The target is the co-chaperone DjlA N-terminal domain-containing protein from Sulfurovum sp. FS08-3, and the binder is a 90-residue minibinder.

Target sequence: MEQKIKKSVATILAHIIKVDKRDVAKETPLFCRLMDQDFGCDKGEAEQFLNAIMDEDYDIEEHAALVREALKDDKYTKYKVLDQLNQIICSDAINDKDYEEFLRIREILFPDDQLYCN

Starting binder: GFEERIIRDFEEFRKGGSSAEQAEKILESLPEFLDMVKDDEEAKRFVFQLIALFLNFIRRSLKNGKPSKAEKELFSQDFEELVSDYIARQ

Folding the sequences together gives this model.
């Protein structure tokens, strides 16, 4: 299961690096560690994903939806993806774009059909 | 402000038994505080740090089952330390 979503998780994590225009070289060690730890993505493969994502157009909502569907019954791993995203966000300066994209991705991973008192 | 709301919500979480379900409810509300603190990187970082704390508590509970008394106490100590550190810097 986690292997099937590897590209989409990599895209979610790299998305923050790209939209926030962060220093890719600075973020690469953390990105590779997260992908290796939790998705079995070796350093070379993770670096290839990161570099490719920086050069490509992608649909972040499509990737988040692929992860949601693949992990439909796996809350633990969905929260792990959010935690990895949080770690990337906190590794450098935080701005409004970071929070906007975090919320966007969270909403897709956890659709608002769960009631909570606001 | 937003700090006082977070502290109040945590007190209610503790009084309610500190369940994973209660933690999920608080986690769902934490990102909305980010909108309240726009243009304040320290406040945003604080809210993301709170998100990480709640995510770790919830993930542990999903993996290991109902949190022990010791796990709840450690979580409460981590929360209080994080809040205290943030307030001290203001």
């Amino acid at each position: 299961m986690e292997q099937k979503i590897k590209k989409s998780v990599a895209t979610i994590l790299a998305h923050i690096i790209k939209v926030d225009k962060r220093d890719v070289a600075k973020e690469t060690p953390l990105f590779c560690r997260l992908m290796d730890q939790d998705f079995g993505c070796d350093k070379g493969e993770a670096e290839q994903f990161l570099n490719a994502i920086m050069d490509e157009d992608y649909d972040i909502e499509e990737h988040a939806a692929l992860v949601r569907e693949a992990l439909k019954d796996d809350k633990y791993t969905k929260y792990k993806v959010l935690d990895q995203l949080n770690q990337i966000i906190c590794s450098d300066a935080i701005n409004d774009k970071d929070y906007e994209e975090f919320l966007r991705i969270r909403e897709i991973l956890f659709p608002d059909d769960q009631l909570y008192c606001n | 402000g937003f700090e006082e709301r977070i502290i109040r919500d945590f007190e209610e979480f503790r009084k309610g038994g500190s369940s994973a379900e209660q933690a999920e409810k608080i986690l769902e509300s934490l990102p909305e505080f980010l909108d309240m603190v726009k243009d304040d990187e320290e406040a945003k970082r604080f809210v993301f740090q709170l998100i990480a704390l709640f995510l770790n508590f919830i993930r542990r509970s999903l993996k290991n089952g109902k949190p022990s008394k010791a796990e709840k106490e450690l979580f409460s100590q981590d929360f209080e330390e994080l809040v205290s550190d943030y307030i001290a810097r203001q």

Every structure and every effect below is computed, by comparing how a structure prediction model rates each interface; nothing here was measured.

The first mutant is L34R/F48M. On the binder's helix 2, L34 rests against target Y99. On helix 3, F48 touches target N86, I89, C90, I94, Y99 and F102. L34R/F48M is predicted to make binding plainly stronger, so both mutations go into the working design. R34 keeps Y99 and adds a salt bridge with target E100, while M48 keeps most of the old contacts but loses I94. The new charge pair probably helps, though the two mutations were never separated.

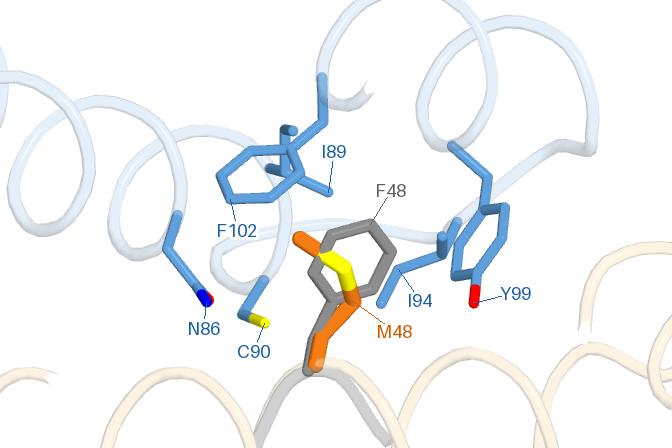
Binder F48M with the old side chain in gray, the new one in orange, and target N86, I89, C90, I94, Y99 and F102 in blue. Here and below, any dashes link polar atoms that lie close in one sampled model; only those that persist from model to model count as bonds in the text.

Next is P31A/R59I. P31, on helix 2, touches target L103. R59, on helix 3, lies along target Y76, Y79 and K80 and forms a salt bridge with D83. Assuming the binder acquires P31A/R59I, the complex is predicted to be about as stable as before, and the working design stays as it was. A31 makes only slight contact with Y99, L103 and R106. I59 gives up the salt bridge but still covers Y76, Y79, K80 and D83, so greasy contact may make up for the lost charge pair.

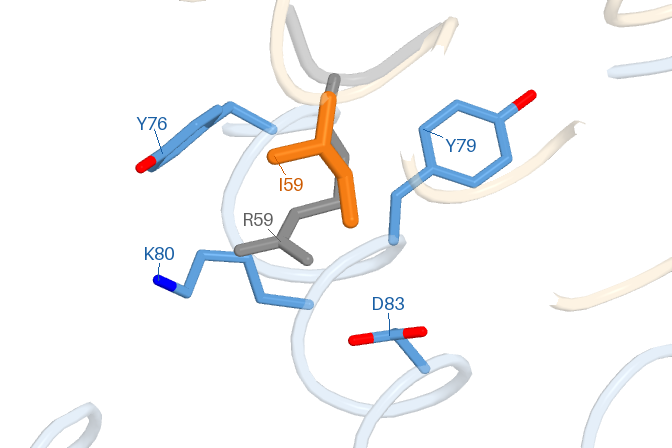
Binder R59I beside target Y76, Y79, K80 and D83.

Then E24D/R45M. E24, on helix 2, has a salt bridge with target K75 and an H-bond to Y79. R45, on helix 3, reaches the backbones of target C90 and D92 with H-bonds and touches I94. Once the E24D/R45M variant is adopted, the binder is predicted to bind the target far more loosely, so neither mutation is kept. D24 still H-bonds to Y79 but loses K75 and turns toward L115 and Y116; M45 touches C90 and I94 without H-bonds. Lost polar and charged contacts are a plausible cause, shared between the two positions.

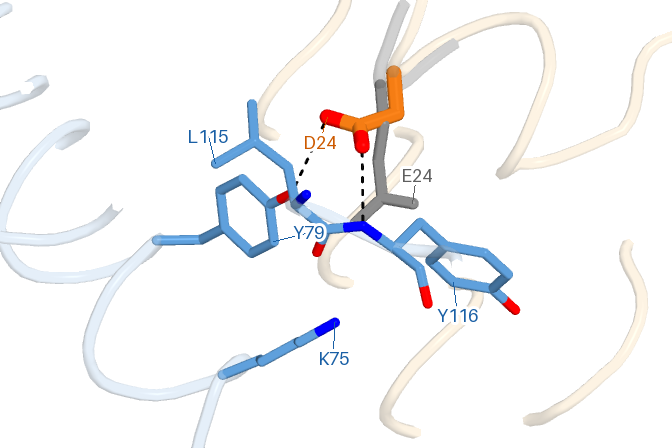
Binder E24D with target K75, Y79, L115 and Y116.

The next mutant carries F33E/L55T/N56S/L62N. F33, on helix 2, only grazes target Y99. The others are on helix 3: L55 sits against Y79, L82 and D83, N56 lies close to D83, and L62 covers K75, Y76 and Y79. After F33E/L55T/N56S/L62N, the binder is expected to hold on to the target far more loosely than the working design does, which stays unchanged. The model no longer settles on a placement, so there are no new contacts to read. Three greasy side chains became polar or charged at once, which probably strips the helix of its grip.

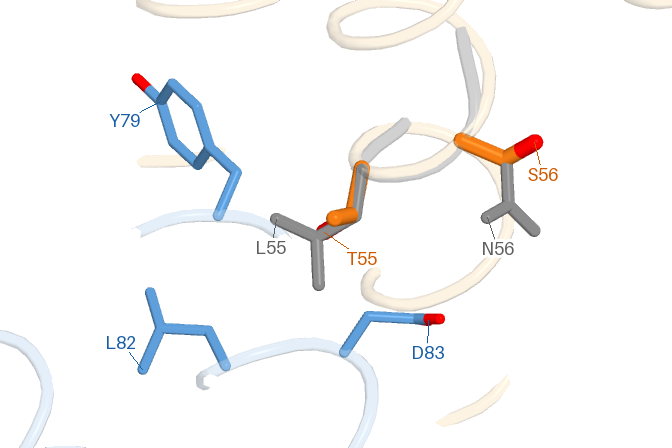
Binder L55T and N56S, laid onto the earlier design's pose, near target Y79, L82 and D83.

Now I51D/R59I. I51, on helix 3, touches target F102, and R59 has the contacts described above. I51D/R59I on the binder: predicted binding flat vs. the working design, which is kept. D51 stays against F102 and gains a salt bridge with target R106. I59 again loses the D83 bridge, while binder N56 picks up an H-bond to D83. The new charge pair may offset the lost one.

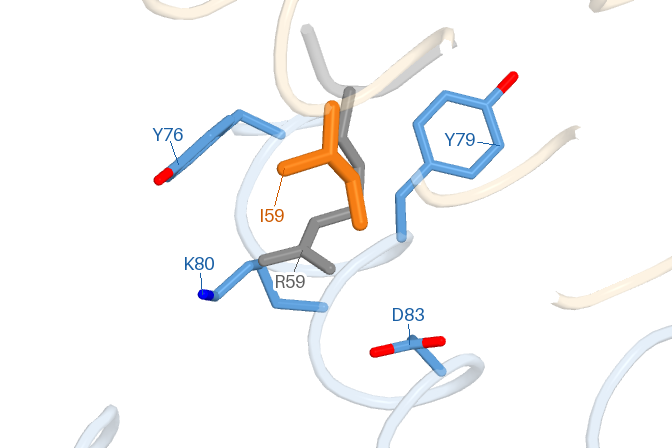
Binder R59I, from the mutant that also carries I51D, with target Y76, Y79, K80 and D83.

I58L/R59H changes two neighbors on helix 3: I58, which touches target Y79, and R59. The binder bearing I58L/R59H is predicted to stick to the target far worse than the working design, so it is dropped. L58 still meets Y79, but H59 keeps only Y76 and K80. Losing the D83 bridge can't be the whole story, since R59I loses it too without a predicted penalty; histidine's poorer contact with Y79 may matter.

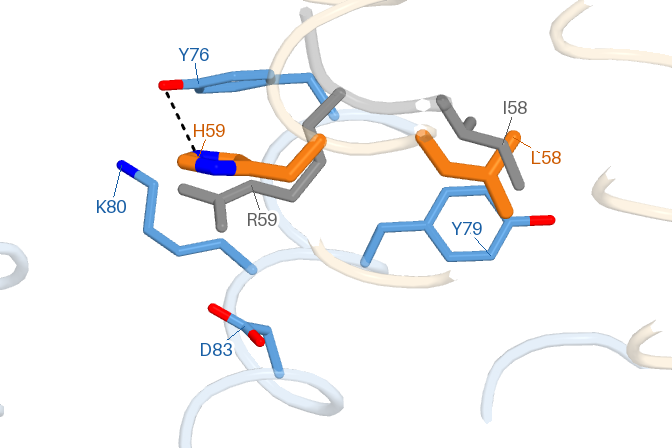
Binder I58L and R59H around target Y76, Y79, K80 and D83.

L30I/R45A/L55Y/R59K is a broader change. L30, on helix 2, gives a backbone H-bond to target Y99; R45, L55 and R59 still have the contacts already described. L30I/R45A/L55Y/R59K is predicted to make binding much weaker, and the working design stands. Again the model finds no reliable placement. R59K keeps the positive charge, so the bulky Y55 or the shortened A45 may be more to blame, but nothing here separates them.

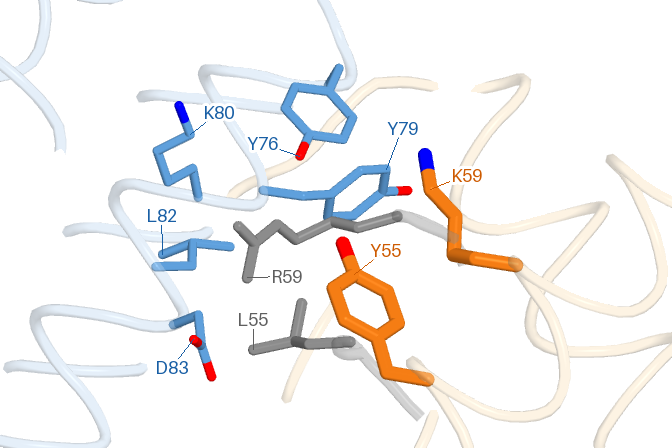
Binder L55Y and R59K, laid onto the earlier design's pose, with target Y76, Y79, K80, L82 and D83.

In E28Y/M48Y, E28 on helix 2 lies lightly against target R106 and D113, while M48 fills the patch around N86, I89, C90, Y99 and F102. Assuming the binder acquires E28Y/M48Y, the complex is predicted to be less stable, and neither mutation is carried forward. Y28 rests on R106. Y48 gains an H-bond to the backbone of Y99 and touches I94, but loses F102. A stiff ring probably suits this patch less well than flexible methionine.

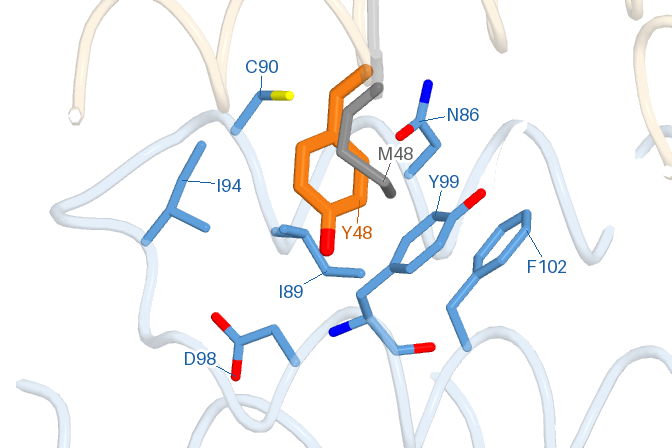
Binder M48Y among target N86, I89, C90, I94, D98, Y99 and F102.

L27M/R34I/R45Y/R59M comes next. L27, on helix 2, only brushes target Y79 and R106. R34 pairs with E100 and lies on Y99, and R45 and R59 are as before. Once the L27M/R34I/R45Y/R59M variant is adopted, the binder is predicted to bind the target about as before, and the working design is unchanged. M27 gives a backbone H-bond to R106, I34 touches Y99 and L103, Y45 touches C90 and I94, and M59 covers Y76, Y79, K80 and D83. Greasy contact seems to stand in for the lost polar links.

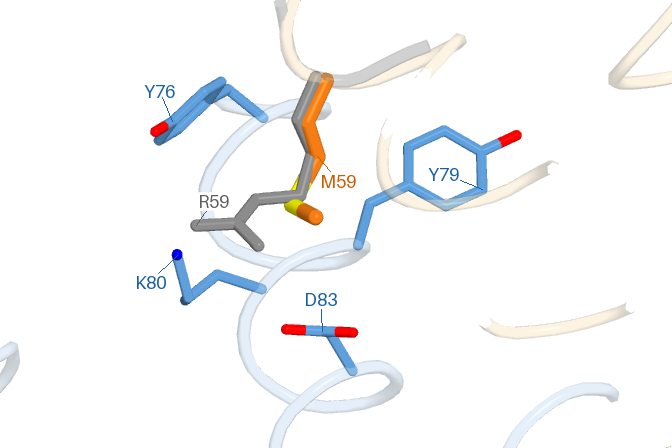
Binder R59M against target Y76, Y79, K80 and D83.

P31S/I58M alters P31, which touches target L103, and I58, which touches Y79. After P31S/I58M, the binder is expected to hold on to the target more loosely than the working design does, so it isn't adopted. S31 still meets L103 and M58 still meets Y79; the one listed loss is binder E24's contact with Y79. The contacts don't really explain the drop.

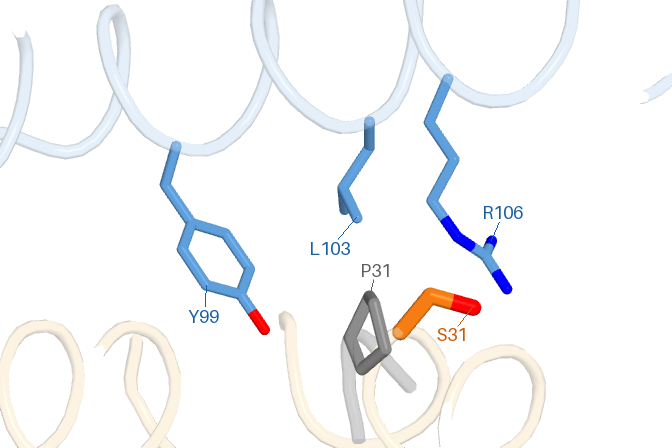
Binder P31S near target Y99, L103 and R106.

P31D/R34M/K44F/R59V includes K44, on helix 3, which touches target I94 and N95 and forms a salt bridge with D96. The other three have their familiar contacts. P31D/R34M/K44F/R59V on the binder: predicted binding far down vs. the working design, which is retained. D31 gains an H-bond to Y99 and a salt bridge with R106. However, the bridges from 34, 44 and 59 all vanish, as do the backbone H-bonds from binder L30 and D39. Those combined losses probably outweigh the gains.

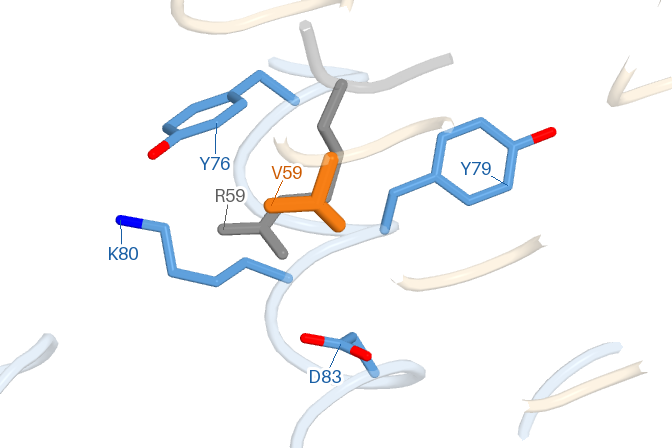
Binder R59V by target Y76, Y79, K80 and D83.

Then L27E/K44L/I51D/R59I, at four positions whose contacts are already described. The binder bearing L27E/K44L/I51D/R59I is predicted to stick to the target better than the working design, by a plain margin, and all four mutations are carried forward. E27 forms a salt bridge with target R106. L44 gives up its bridge to D96 but touches I94, N95, D96 and Y99. D51 stays on F102, I59 covers Y76, Y79, K80 and D83, and binder N56 H-bonds to D83. E27's charge pairing is a likely contributor, though no variant isolates it.

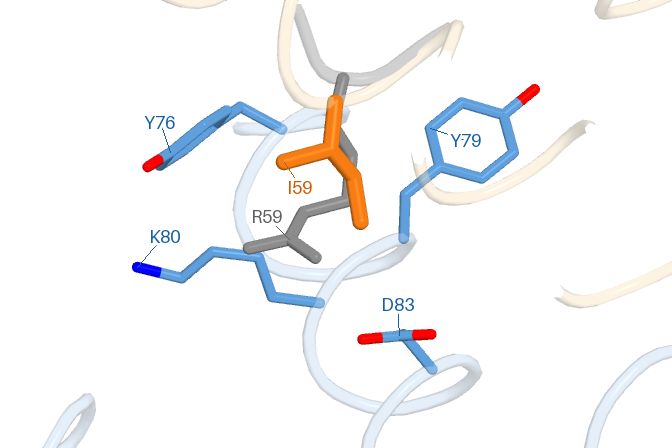
Binder R59I, from the mutant that also carries L27E, K44L and I51D, beside target Y76, Y79, K80 and D83.

R34Y/L44E/M48E/K63S starts from that new working design, where R34 touches target L103 and K63, on helix 3, touches Y76. L44 and M48 cover the greasy patch around I94 and Y99. R34Y/L44E/M48E/K63S is predicted to make binding much weaker, so none of it is kept. The model can't place this binder with confidence. Two acids replacing greasy side chains, one of them near target D96, is the likeliest problem.

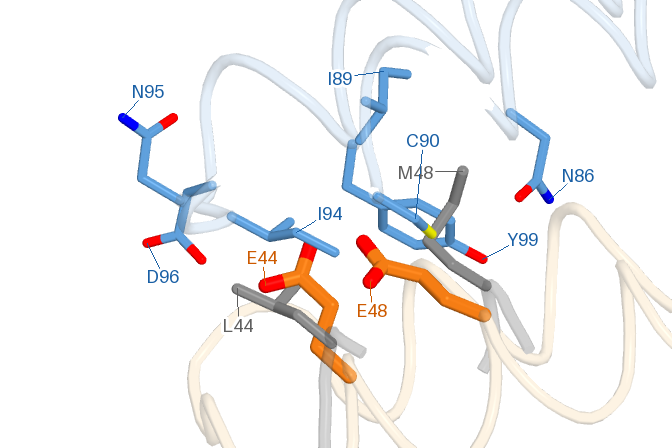
Binder L44E and M48E, laid onto the earlier design's pose, with target N86, I89, C90, I94, N95, D96 and Y99.

In E27A/V37L/A52V/I59V, E27 holds its bridge to R106, V37 on helix 2 touches target Y99, A52 on helix 3 lies lightly by D83 and N86, and I59 covers its usual four residues. Assuming the binder acquires E27A/V37L/A52V/I59V, the complex is predicted to be far less stable, and the working design stays. A27 keeps only a backbone H-bond to R106, L37 still meets Y99, V52 touches N86, and V59 loses K80 and D83. The lost charge pair and the smaller side chain at 59 may both contribute.

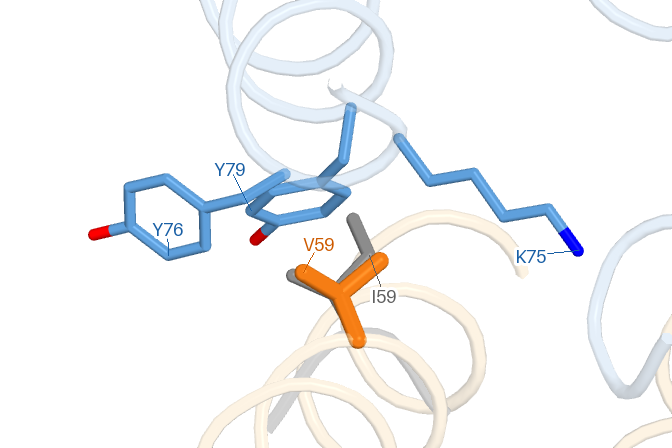
Binder I59V, with the old binder laid onto the new pose, near target K75, Y76 and Y79.

R5Q/E24Y/P31A/N56T follows. R5, on helix 1, has no steady target contact; E24 bridges K75, P31 touches L103 and N56 H-bonds to D83. Once the R5Q/E24Y/P31A/N56T variant is adopted, the binder is predicted to bind the target far more loosely, so it is set aside. Y24 touches Y79, L115 and Y116 but can't pair with K75, A31 keeps L103, and T56 loses its H-bond. The missing polar links at 24 and 56 are the plausible reason.

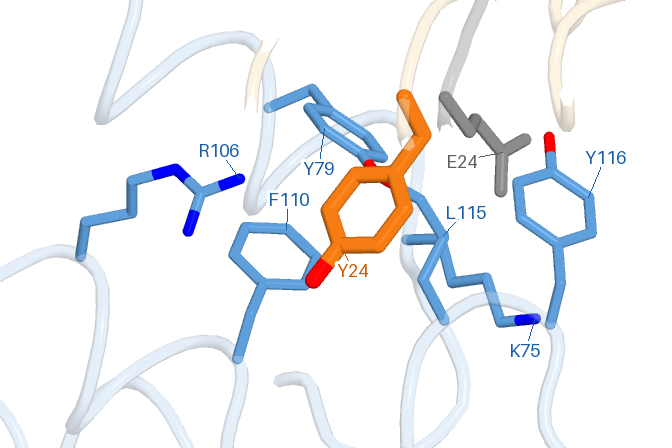
Binder E24Y with target K75, Y79, R106, F110, L115 and Y116.

Last is L44Q/A52T, with L44 against target I94, N95, D96 and Y99 and A52 by D83 and N86. After L44Q/A52T, the binder is expected to hold on to the target far more loosely than the working design does, so it is not adopted. Q44 H-bonds to D96 and touches Y99, and T52 H-bonds to N86, but the whole pose shifts and binder E24 and E27 lose their salt bridges. Swapping greasy contact for polar groups probably costs more than the new H-bonds return.

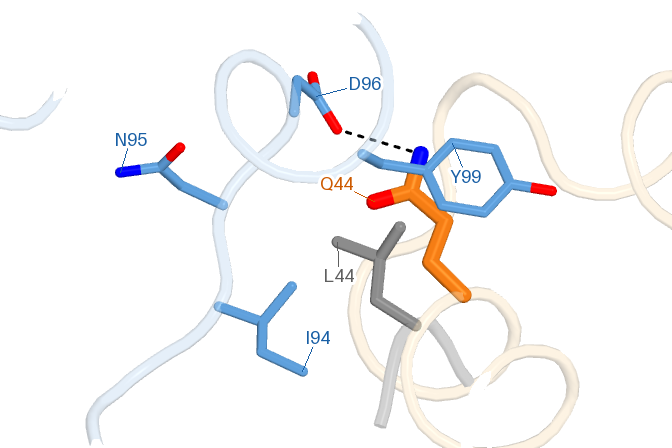
Binder L44Q around target I94, N95, D96 and Y99.

The best design overall is therefore the L27E/K44L/I51D/R59I mutant built on L34R/F48M, with predicted binding far stronger than the start.

Final binder: GFEERIIRDFEEFRKGGSSAEQAEKIEESLPEFRDMVKDDEEALRFVMQLDALFLNFIIRSLKNGKPSKAEKELFSQDFEELVSDYIARQ

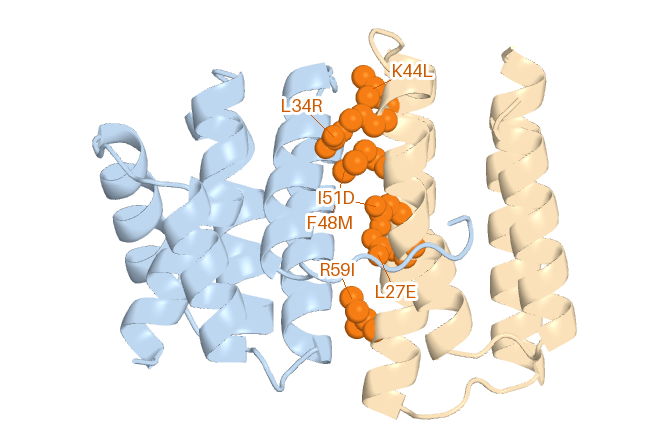
The whole final complex, with the target in pale blue, the binder in pale orange, and the side chains that differ from the start as orange spheres.

As for what this target wants, the predictions favor a greasy helix 3 with charges placed around it. Position 48 should be flexible and greasy: methionine is in the best design, while the mutants with tyrosine or glutamate there lose. At 44, leucine looks best, and the mutants with phenylalanine, glutamate or glutamine all fall back. Position 59 tolerates isoleucine well, and methionine appears in a neutral mutant, so the D83 bridge seems dispensable; histidine, lysine and valine occur only in losing combinations. Keep L55 and L62 greasy, N56 able to H-bond to D83, and A52 small, bearing in mind that none of these was tested alone. On helix 2, keep glutamate at 24 for K75 and favor it at 27 for R106. Arginine at 34 is in the best design, but isoleucine there came through in a neutral mutant. Position 31 is less clear, since alanine appears in both a neutral and a losing mutant. Above all, avoid putting acids into the patch around I94 and Y99, or stripping several greasy contacts from helix 3 at once.